Client: The target is a DUF7718 domain-containing protein from Halobacteria, possibly just one domain of it: MERFDSSDLGDYRGDTYLLVGFVEPDPHEYDEFDPAEDAVNYGWTLVQKAESPLDENVEIARMDTRHGQPHLDKEYLPRGTNEERKIFLEDGYSFERMRDYLLENWQKFADLHIHYNE

The starting design is a 93-residue minibinder: NSKFLPMNYAQRRILRFIYFLLQGKPEKAKHLEELLRKEGKTNAADLVRELAKKGELSVENLRKVAEAVAKESSEEFARRFLINFEELVRRAQ

This is the structural model for those sequences.
Amino acid sequence: MERFDSSDLGDYRGDTYLLVGFVEPDPHEYDEFDPAEDAVNYGWTLVQKAESPLDENVEIARMDTRHGQPHLDKEYLPRGTNEERKIFLEDGYSFERMRDYLLENWQKFADLHIHYNE
Amino acid sequence: NSKFLPMNYAQRRILRFIYFLLQGKPEKAKHLEELLRKEGKTNAADLVRELAKKGELSVENLRKVAEAVAKESSEEFARRFLINFEELVRRAQ
């Protein structure tokens, strides 16, 4: 999927966060791309931004429509965790609704990420 | 290829703020004193406050801050912290 949008969410507890939107097909091949009308697949990733040599960009939560059903991926969970990493969402969960959900909850996800990596 | 030793979240945040100071970006490190006090590194926090007030945030003085953190920490934390600090100094130059 191709990057379509990005927002700097700012600092929280000493880290900077980004919200990155992506779509399919490639929006650069359109004169005007409308995710609601033109996107076959779409999603958003909440990213903890690398700002020093100590850091790497880390996906902490993702919502997308790939594989046929809207879902939320709990990227903040360590590998091998016995909790469910993927939460399935209702069909028709929109590009904007995914963005709004992550915008409303990004500090909660940042807290969970910190908790599991302390 | 990172040469940093494993570190917990507190070590990473302290070193990130020090890195910003090494880069001449004190506005991005404004919470360093508060973080050090929260972590029980009171002498290091006092030193940061004093150096910031005097505008004396040189590499040499930041090394003194790192040593103060190490002195107020467990042996294993101190060892990893100082190794990681010197790697940051190397990369900042």

Where do they meet?

Consultant: Mostly on target loops: Arg13 and Gly14 beside the strand residue Asp15, the stretch from Glu51 to Asp55, and the C-terminal end around Glu118. The binder's first helix supplies much of the contact. All structures and binding effects here are computed, not measured. Each variant is compared with the reference, the best design so far.

Client: Binder Leu88, in helix 5, rests on target Pro53 and Leu54. What does L88M do?

Consultant: It comes out behind in the prediction and is dropped. The complex has no dependable pose, so the contacts cannot explain why. Branched leucine may fit this nonpolar patch better than flexible methionine.

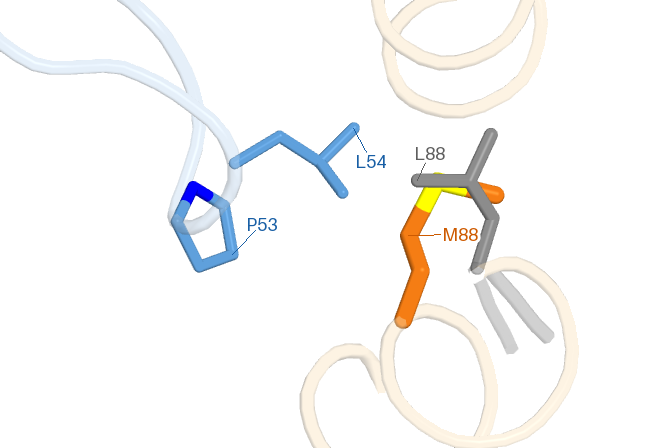
L88M beside target Pro53 and Leu54, with the old side chain gray, the new one orange and target residues blue. Dashes in these pictures mark polar contacts in a single prediction; only those that persist from model to model count as bonds in the text.

Client: What about R12K/R16V/F20N, in helix 1? Arg12 forms a salt bridge with target Asp55, Arg16 with Asp15 and Asp55, and Phe20 lies against Glu51.

Consultant: That is a predicted gain, and becomes the reference. Lys12 grazes Leu54, Val16 sits against Ser52, and Asn20 just reaches Glu51. Binder Lys28 adds a hydrogen bond to the target's Gly14 backbone, and binder His31 meets Gly14. Smaller side chains may let helix 2 settle closer, though no single substitution can take the credit.

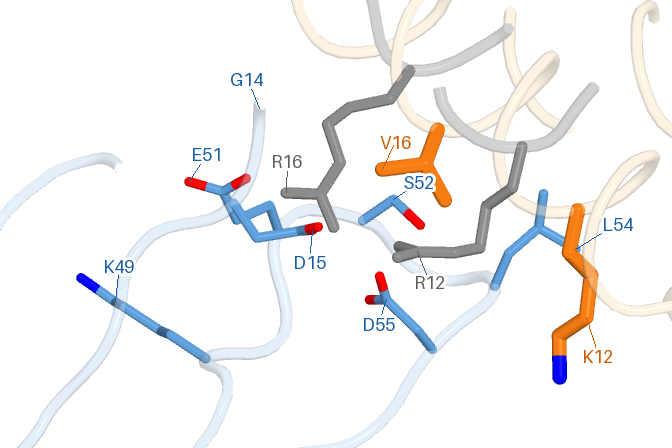
R16V and R12K near target Asp15, Ser52, Leu54 and Asp55.

Client: And Y9H/Y19K/K38R? Tyr9 touches target Asn117, Tyr19 covers Ser52 and Pro53, and Lys38 in helix 2 pairs with Glu118.

Consultant: Predicted binding is far weaker, with no reliable pose, so the reference stands. Losing the tyrosine rings may remove useful packing, but the three effects cannot be separated.

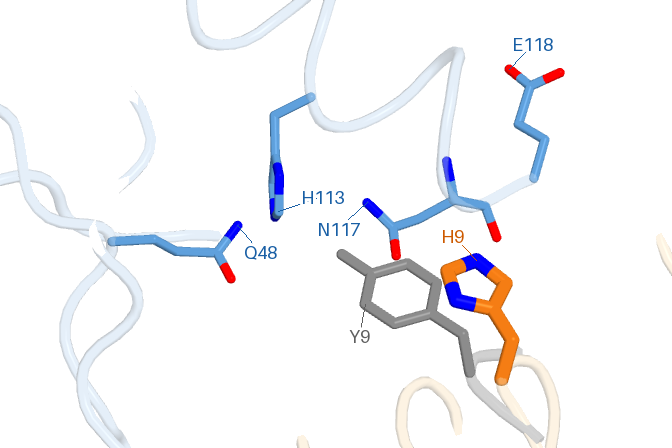
Y9H laid onto the earlier pose, near target Gln48, His113, Asn117 and Glu118.

Client: How does F4W/K28Y/K38R fare? Phe4, in the opening loop, contacts target Pro53 and Leu54. Lys28 bridges to Asp11 and Glu51 and bonds to the Gly14 backbone, while Lys38 pairs with Glu118.

Consultant: It underperforms badly in silico and is discarded, again without a trustworthy pose. Tyrosine cannot replace Lys28's charge, a plausible cause. However, tryptophan may crowd its site, and K38R appears in both this variant and the previous one.

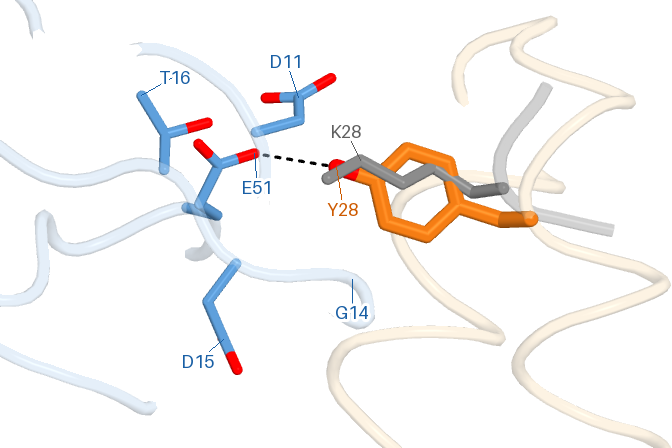
K28Y near target Asp11, Gly14 and Glu51.

Client: Take R13K/H31Y/F77E. Binder Arg13 pairs with target Asp15, His31 lies against target Arg13 and Gly14, and Phe77 in helix 5 has no lasting target contact.

Consultant: Together they are predicted to strengthen binding, and all are kept. Lys13 retains the salt bridge, Tyr31 covers the same residues, and Glu77 stays off the target. Binder Val16 also reaches Leu54. The larger ring at 31 may cover its loop better, but that effect is not isolated.

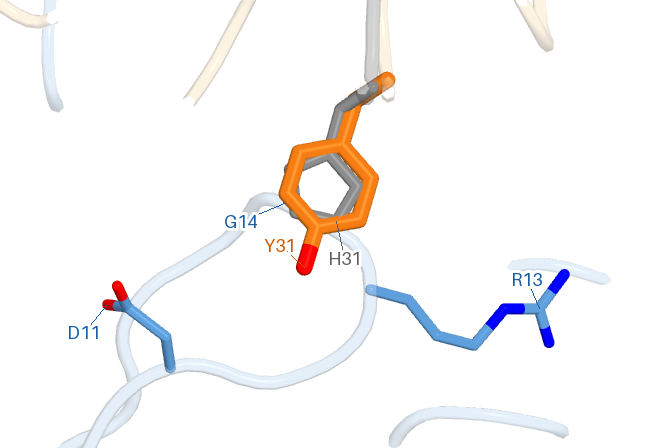
H31Y beside target Asp11, Arg13 and Gly14.

Client: Binder Asn20 only brushes target Glu51. What happens with N20Y?

Consultant: A predicted loss, so asparagine stays. Tyr20 lies against Glu51, but binder Lys28 loses its salt bridge to that residue. The new packing probably doesn't repay the lost pairing. Bulk alone may not explain it, since the bridge coexists with Phe20 in the starting design.

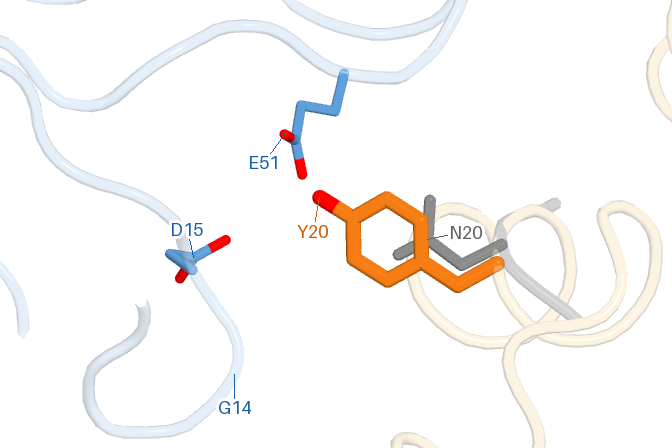
N20Y near target Gly14, Asp15 and Glu51.

Client: And E39Q, in helix 2? Glu39 makes no consistent contact with the target.

Consultant: This comes out ahead in the prediction and is carried forward. Gln39 lightly touches target Glu118, and binder Tyr9 now packs against and hydrogen-bonds to His113. Val16 shifts from Leu54 to Asp55, and Leu88 leaves Pro53. Removing a negative charge probably eases the approach to the acidic C-terminus.

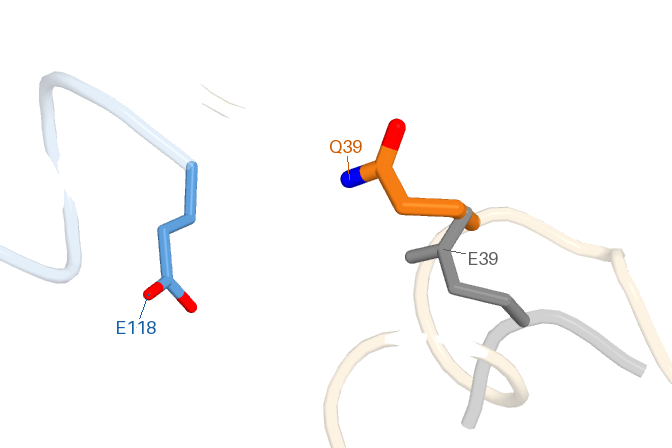
E39Q beside target Glu118.

Client: What of N1Q/R80K? Neither Asn1 at the binder's tip nor Arg80 in helix 5 regularly touches the target.

Consultant: The pair outperforms the reference in silico and replaces it. Neither new side chain engages the target. Elsewhere, binder Lys38 packs against Glu118, Gln39 bonds to that residue's backbone, and Leu88 regains Pro53. Any effect seems indirect.

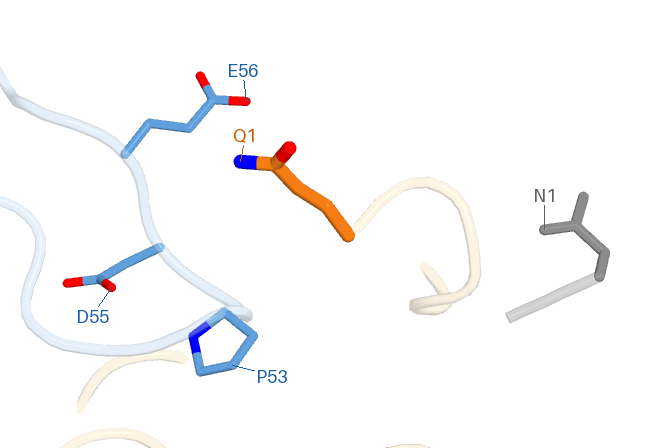
N1Q, with the old binder laid onto the new pose, near target Pro53, Asp55 and Glu56.

Client: Consider Y9R/L35E. Tyr9 hydrogen-bonds to target Gln48 and His113 and lies against His113, Asn117 and Glu118. Leu35, in helix 2, touches Glu118.

Consultant: The predicted loss is large, no pose is convincing, and both are rejected. Arginine gives up a well-connected ring, while glutamate puts negative charge beside Glu118. Either could be responsible.

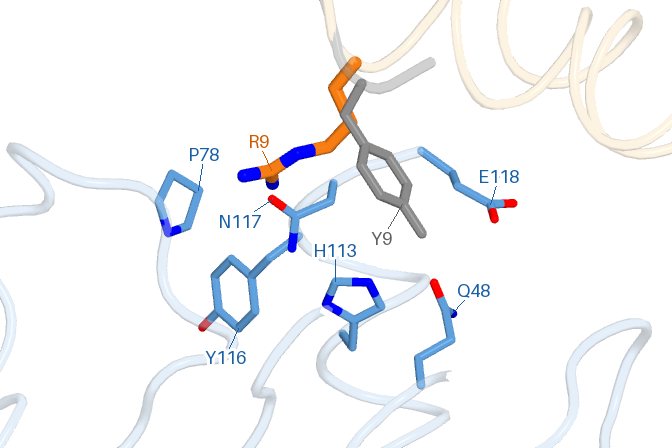
Y9R laid onto the earlier pose, near target Gln48, His113, Asn117 and Glu118.

Client: What about Y9N alone, replacing that same ring between Gln48, His113, Asn117 and Glu118?

Consultant: It is predicted to weaken binding, so tyrosine remains. Asn9 makes only a hydrogen bond to Asn117. Binder Leu35 loses its contact with Glu118, Gln39 its backbone bond there, and Lys12 its contact with Asp55. Asparagine is probably too short to span the site that tyrosine fills.

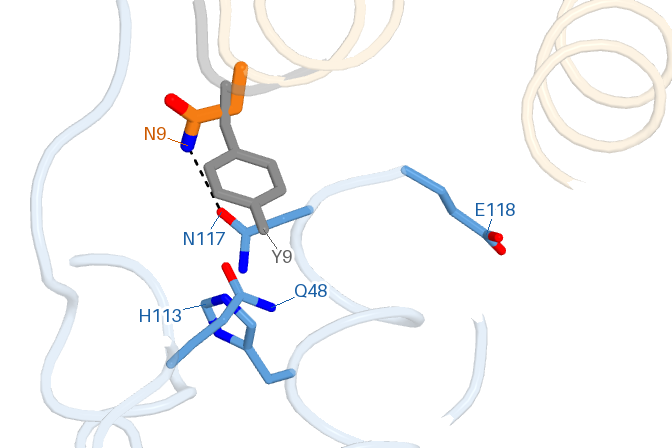
Y9N among target Gln48, His113, Asn117 and Glu118.

Client: Binder Phe4 sits on target Pro53 and Leu54. How does F4Y compare?

Consultant: Predicted binding is about the same, and the reference keeps Phe4. Tyrosine covers both residues, although binder Leu88 slips off Pro53. The ring seems to do the work, with the hydroxyl adding nothing evident.

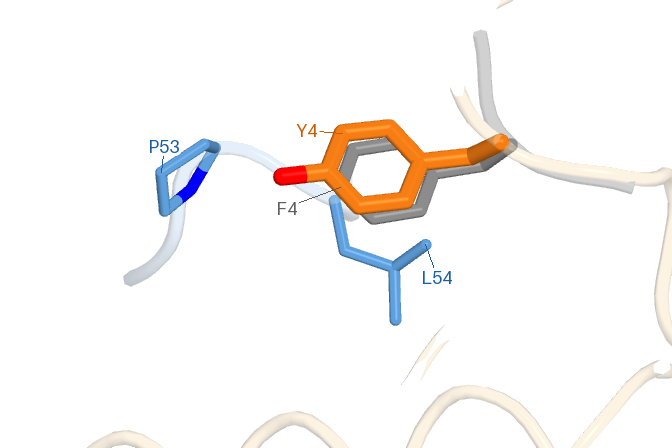
F4Y against target Pro53 and Leu54.

Client: And K13N, where binder Lys13 forms a salt bridge with target Asp15?

Consultant: That falls far behind in the prediction and is not kept. No dependable pose emerges. Arginine and lysine can both pair with Asp15, whereas asparagine is short and neutral, so charge and reach probably matter here.

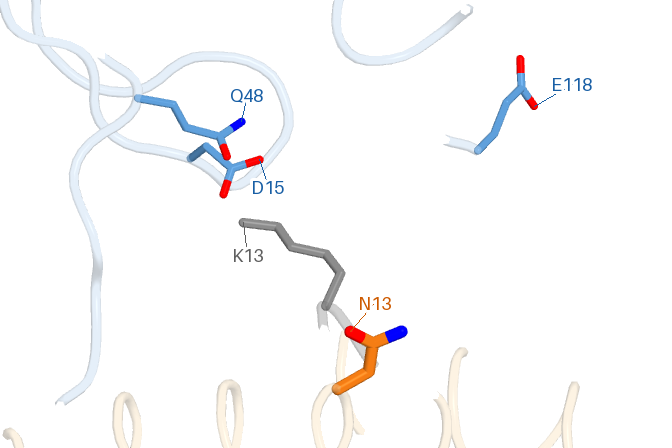
K13N near target Asp15, Gln48 and Glu118.

Client: Ala10, in helix 1, just grazes target Asn117. What does A10H do?

Consultant: It underperforms in silico, so alanine stays. His10 reaches Glu118, but neighboring Tyr9 loses its hydrogen bonds to Gln48 and His113, along with its packing on His113. The added bulk appears to dislodge a more valuable side chain.

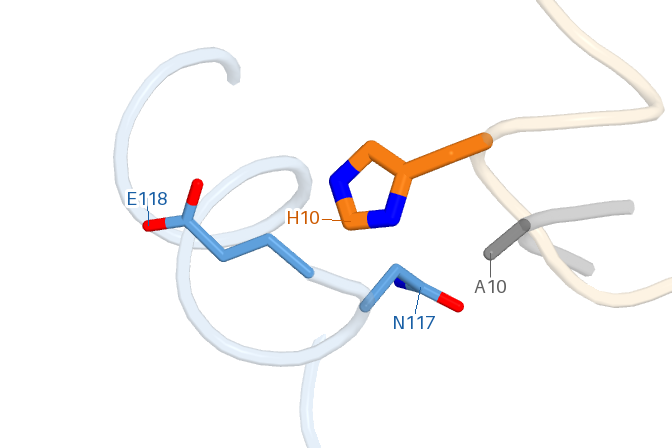
A10H beside target Asn117 and Glu118.

Client: What about F81L? Phe81, in helix 5, has no persistent target contact.

Consultant: Predicted binding is stronger, and this becomes the reference. Leu81 also stays clear of the target, and binder Gln39 loses its backbone bond to Glu118. The contacts don't explain the result; packing within the binder might.

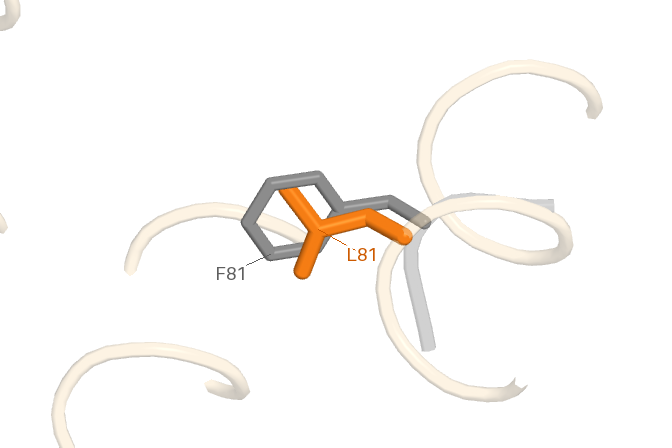
F81L, with no target residue close enough to be drawn.

Client: How about K12R/V16R/F17Y? Lys12 touches target Leu54 and Asp55, Val16 touches Ser52 and Asp55, and Phe17 covers Gly14.

Consultant: The set comes out behind in the prediction and is dropped. Arg12 keeps only Leu54, Arg16 pairs with Asp15 and touches Glu51 and Asp55, and Tyr17 stays on Gly14. Binder Lys13 gains a bridge to Glu118, but Lys28 loses its packing on Gly14 and Leu88 leaves Leu54. Larger side chains may spoil the fit despite the added salt bridges, though the blame cannot be divided.

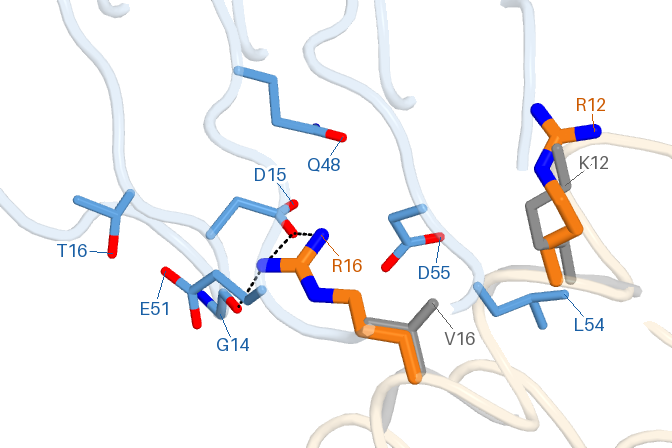
V16R and K12R near target Asp15, Glu51, Leu54 and Asp55.

Client: And K13M/Y19H/L88D? Lys13 pairs with target Asp15, Tyr19 lies over Ser52 and Pro53, and Leu88 meets Pro53 and Leu54.

Consultant: A large predicted loss, with no credible pose, leaves the reference unchanged. Methionine removes the charge, histidine shrinks the ring, and aspartate brings charge to a nonpolar patch. Each could contribute.

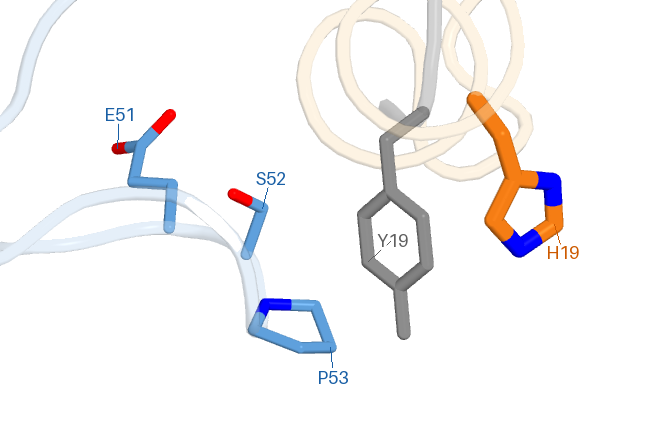
Y19H laid onto the earlier pose, near target Glu51, Ser52 and Pro53.

Client: Arg91, in helix 5, leans on target Pro53. What does R91Q change?

Consultant: The prediction is essentially level, and arginine is retained. Gln91 touches Pro53 too, suggesting that this contact needs the side chain's carbon atoms more than its charge.

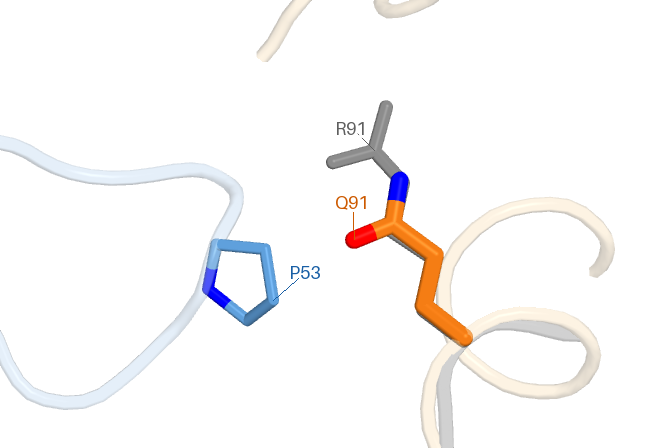
R91Q beside target Pro53.

Client: What about N20E/K38I? Asn20 now hydrogen-bonds to target Glu51, and Lys38 rests against Glu118.

Consultant: Predicted binding is weaker, so neither is adopted. Glu20 sits against the like-charged Glu51, and binder Lys28 loses its bridge there. Ile38 still touches Glu118, but Leu35 no longer does. Repulsion at 20 and the lost positive charge at 38 are both plausible causes.

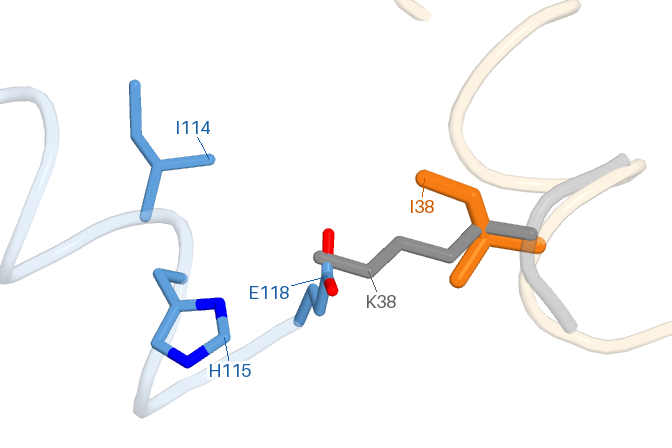
K38I near target Ile114, His115 and Glu118.

Client: Which design is best overall?

Consultant: The reference reached with F81L, which carries N1Q/R12K/R13K/R16V/F20N/H31Y/E39Q/F77E/R80K/F81L. It comes out far ahead of the start in the prediction, with a confidently modelled interface.

Its sequence is: QSKFLPMNYAQKKILVFIYNLLQGKPEKAKYLEELLRKQGKTNAADLVRELAKKGELSVENLRKVAEAVAKESSEEEARKLLINFEELVRRAQ

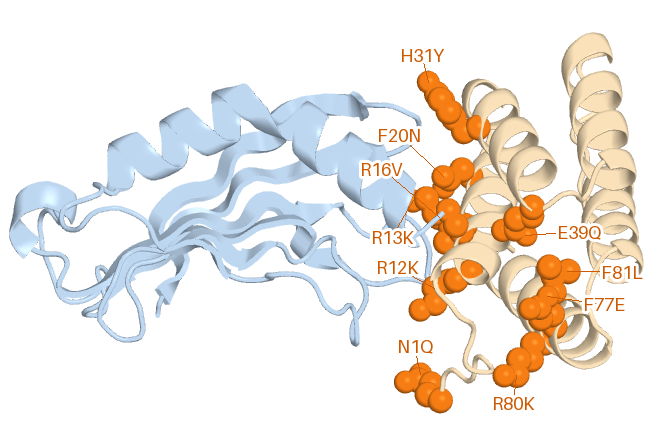
The final complex, with the target pale blue, the binder pale orange and side chains that differ from the start as orange spheres.

Client: So what does this target want from a binder?

Consultant: The predictions favor a long, positive side chain at binder position 13 for target Asp15, and tyrosine at 9 to span Gln48, His113, Asn117 and Glu118, with a small neighbor at 10. They favor covering Pro53 and Leu54 with phenylalanine or tyrosine at 4 and leucine at 88, while 91 accepts arginine or glutamine.

Other preferences rest mainly on contacts and combined substitutions. These are Lys28 and Asn20 for target Glu51, Tyr19 over Ser52 and Pro53, Phe17 and Tyr31 over Gly14, Leu35 and Lys38 beside Glu118, and Lys12 with a compact Val16 along the Ser52 to Asp55 loop.

The predictions disfavor negative charge near Glu51 or Glu118, and new contacts that come at the expense of those made by binder Tyr9 or Lys28.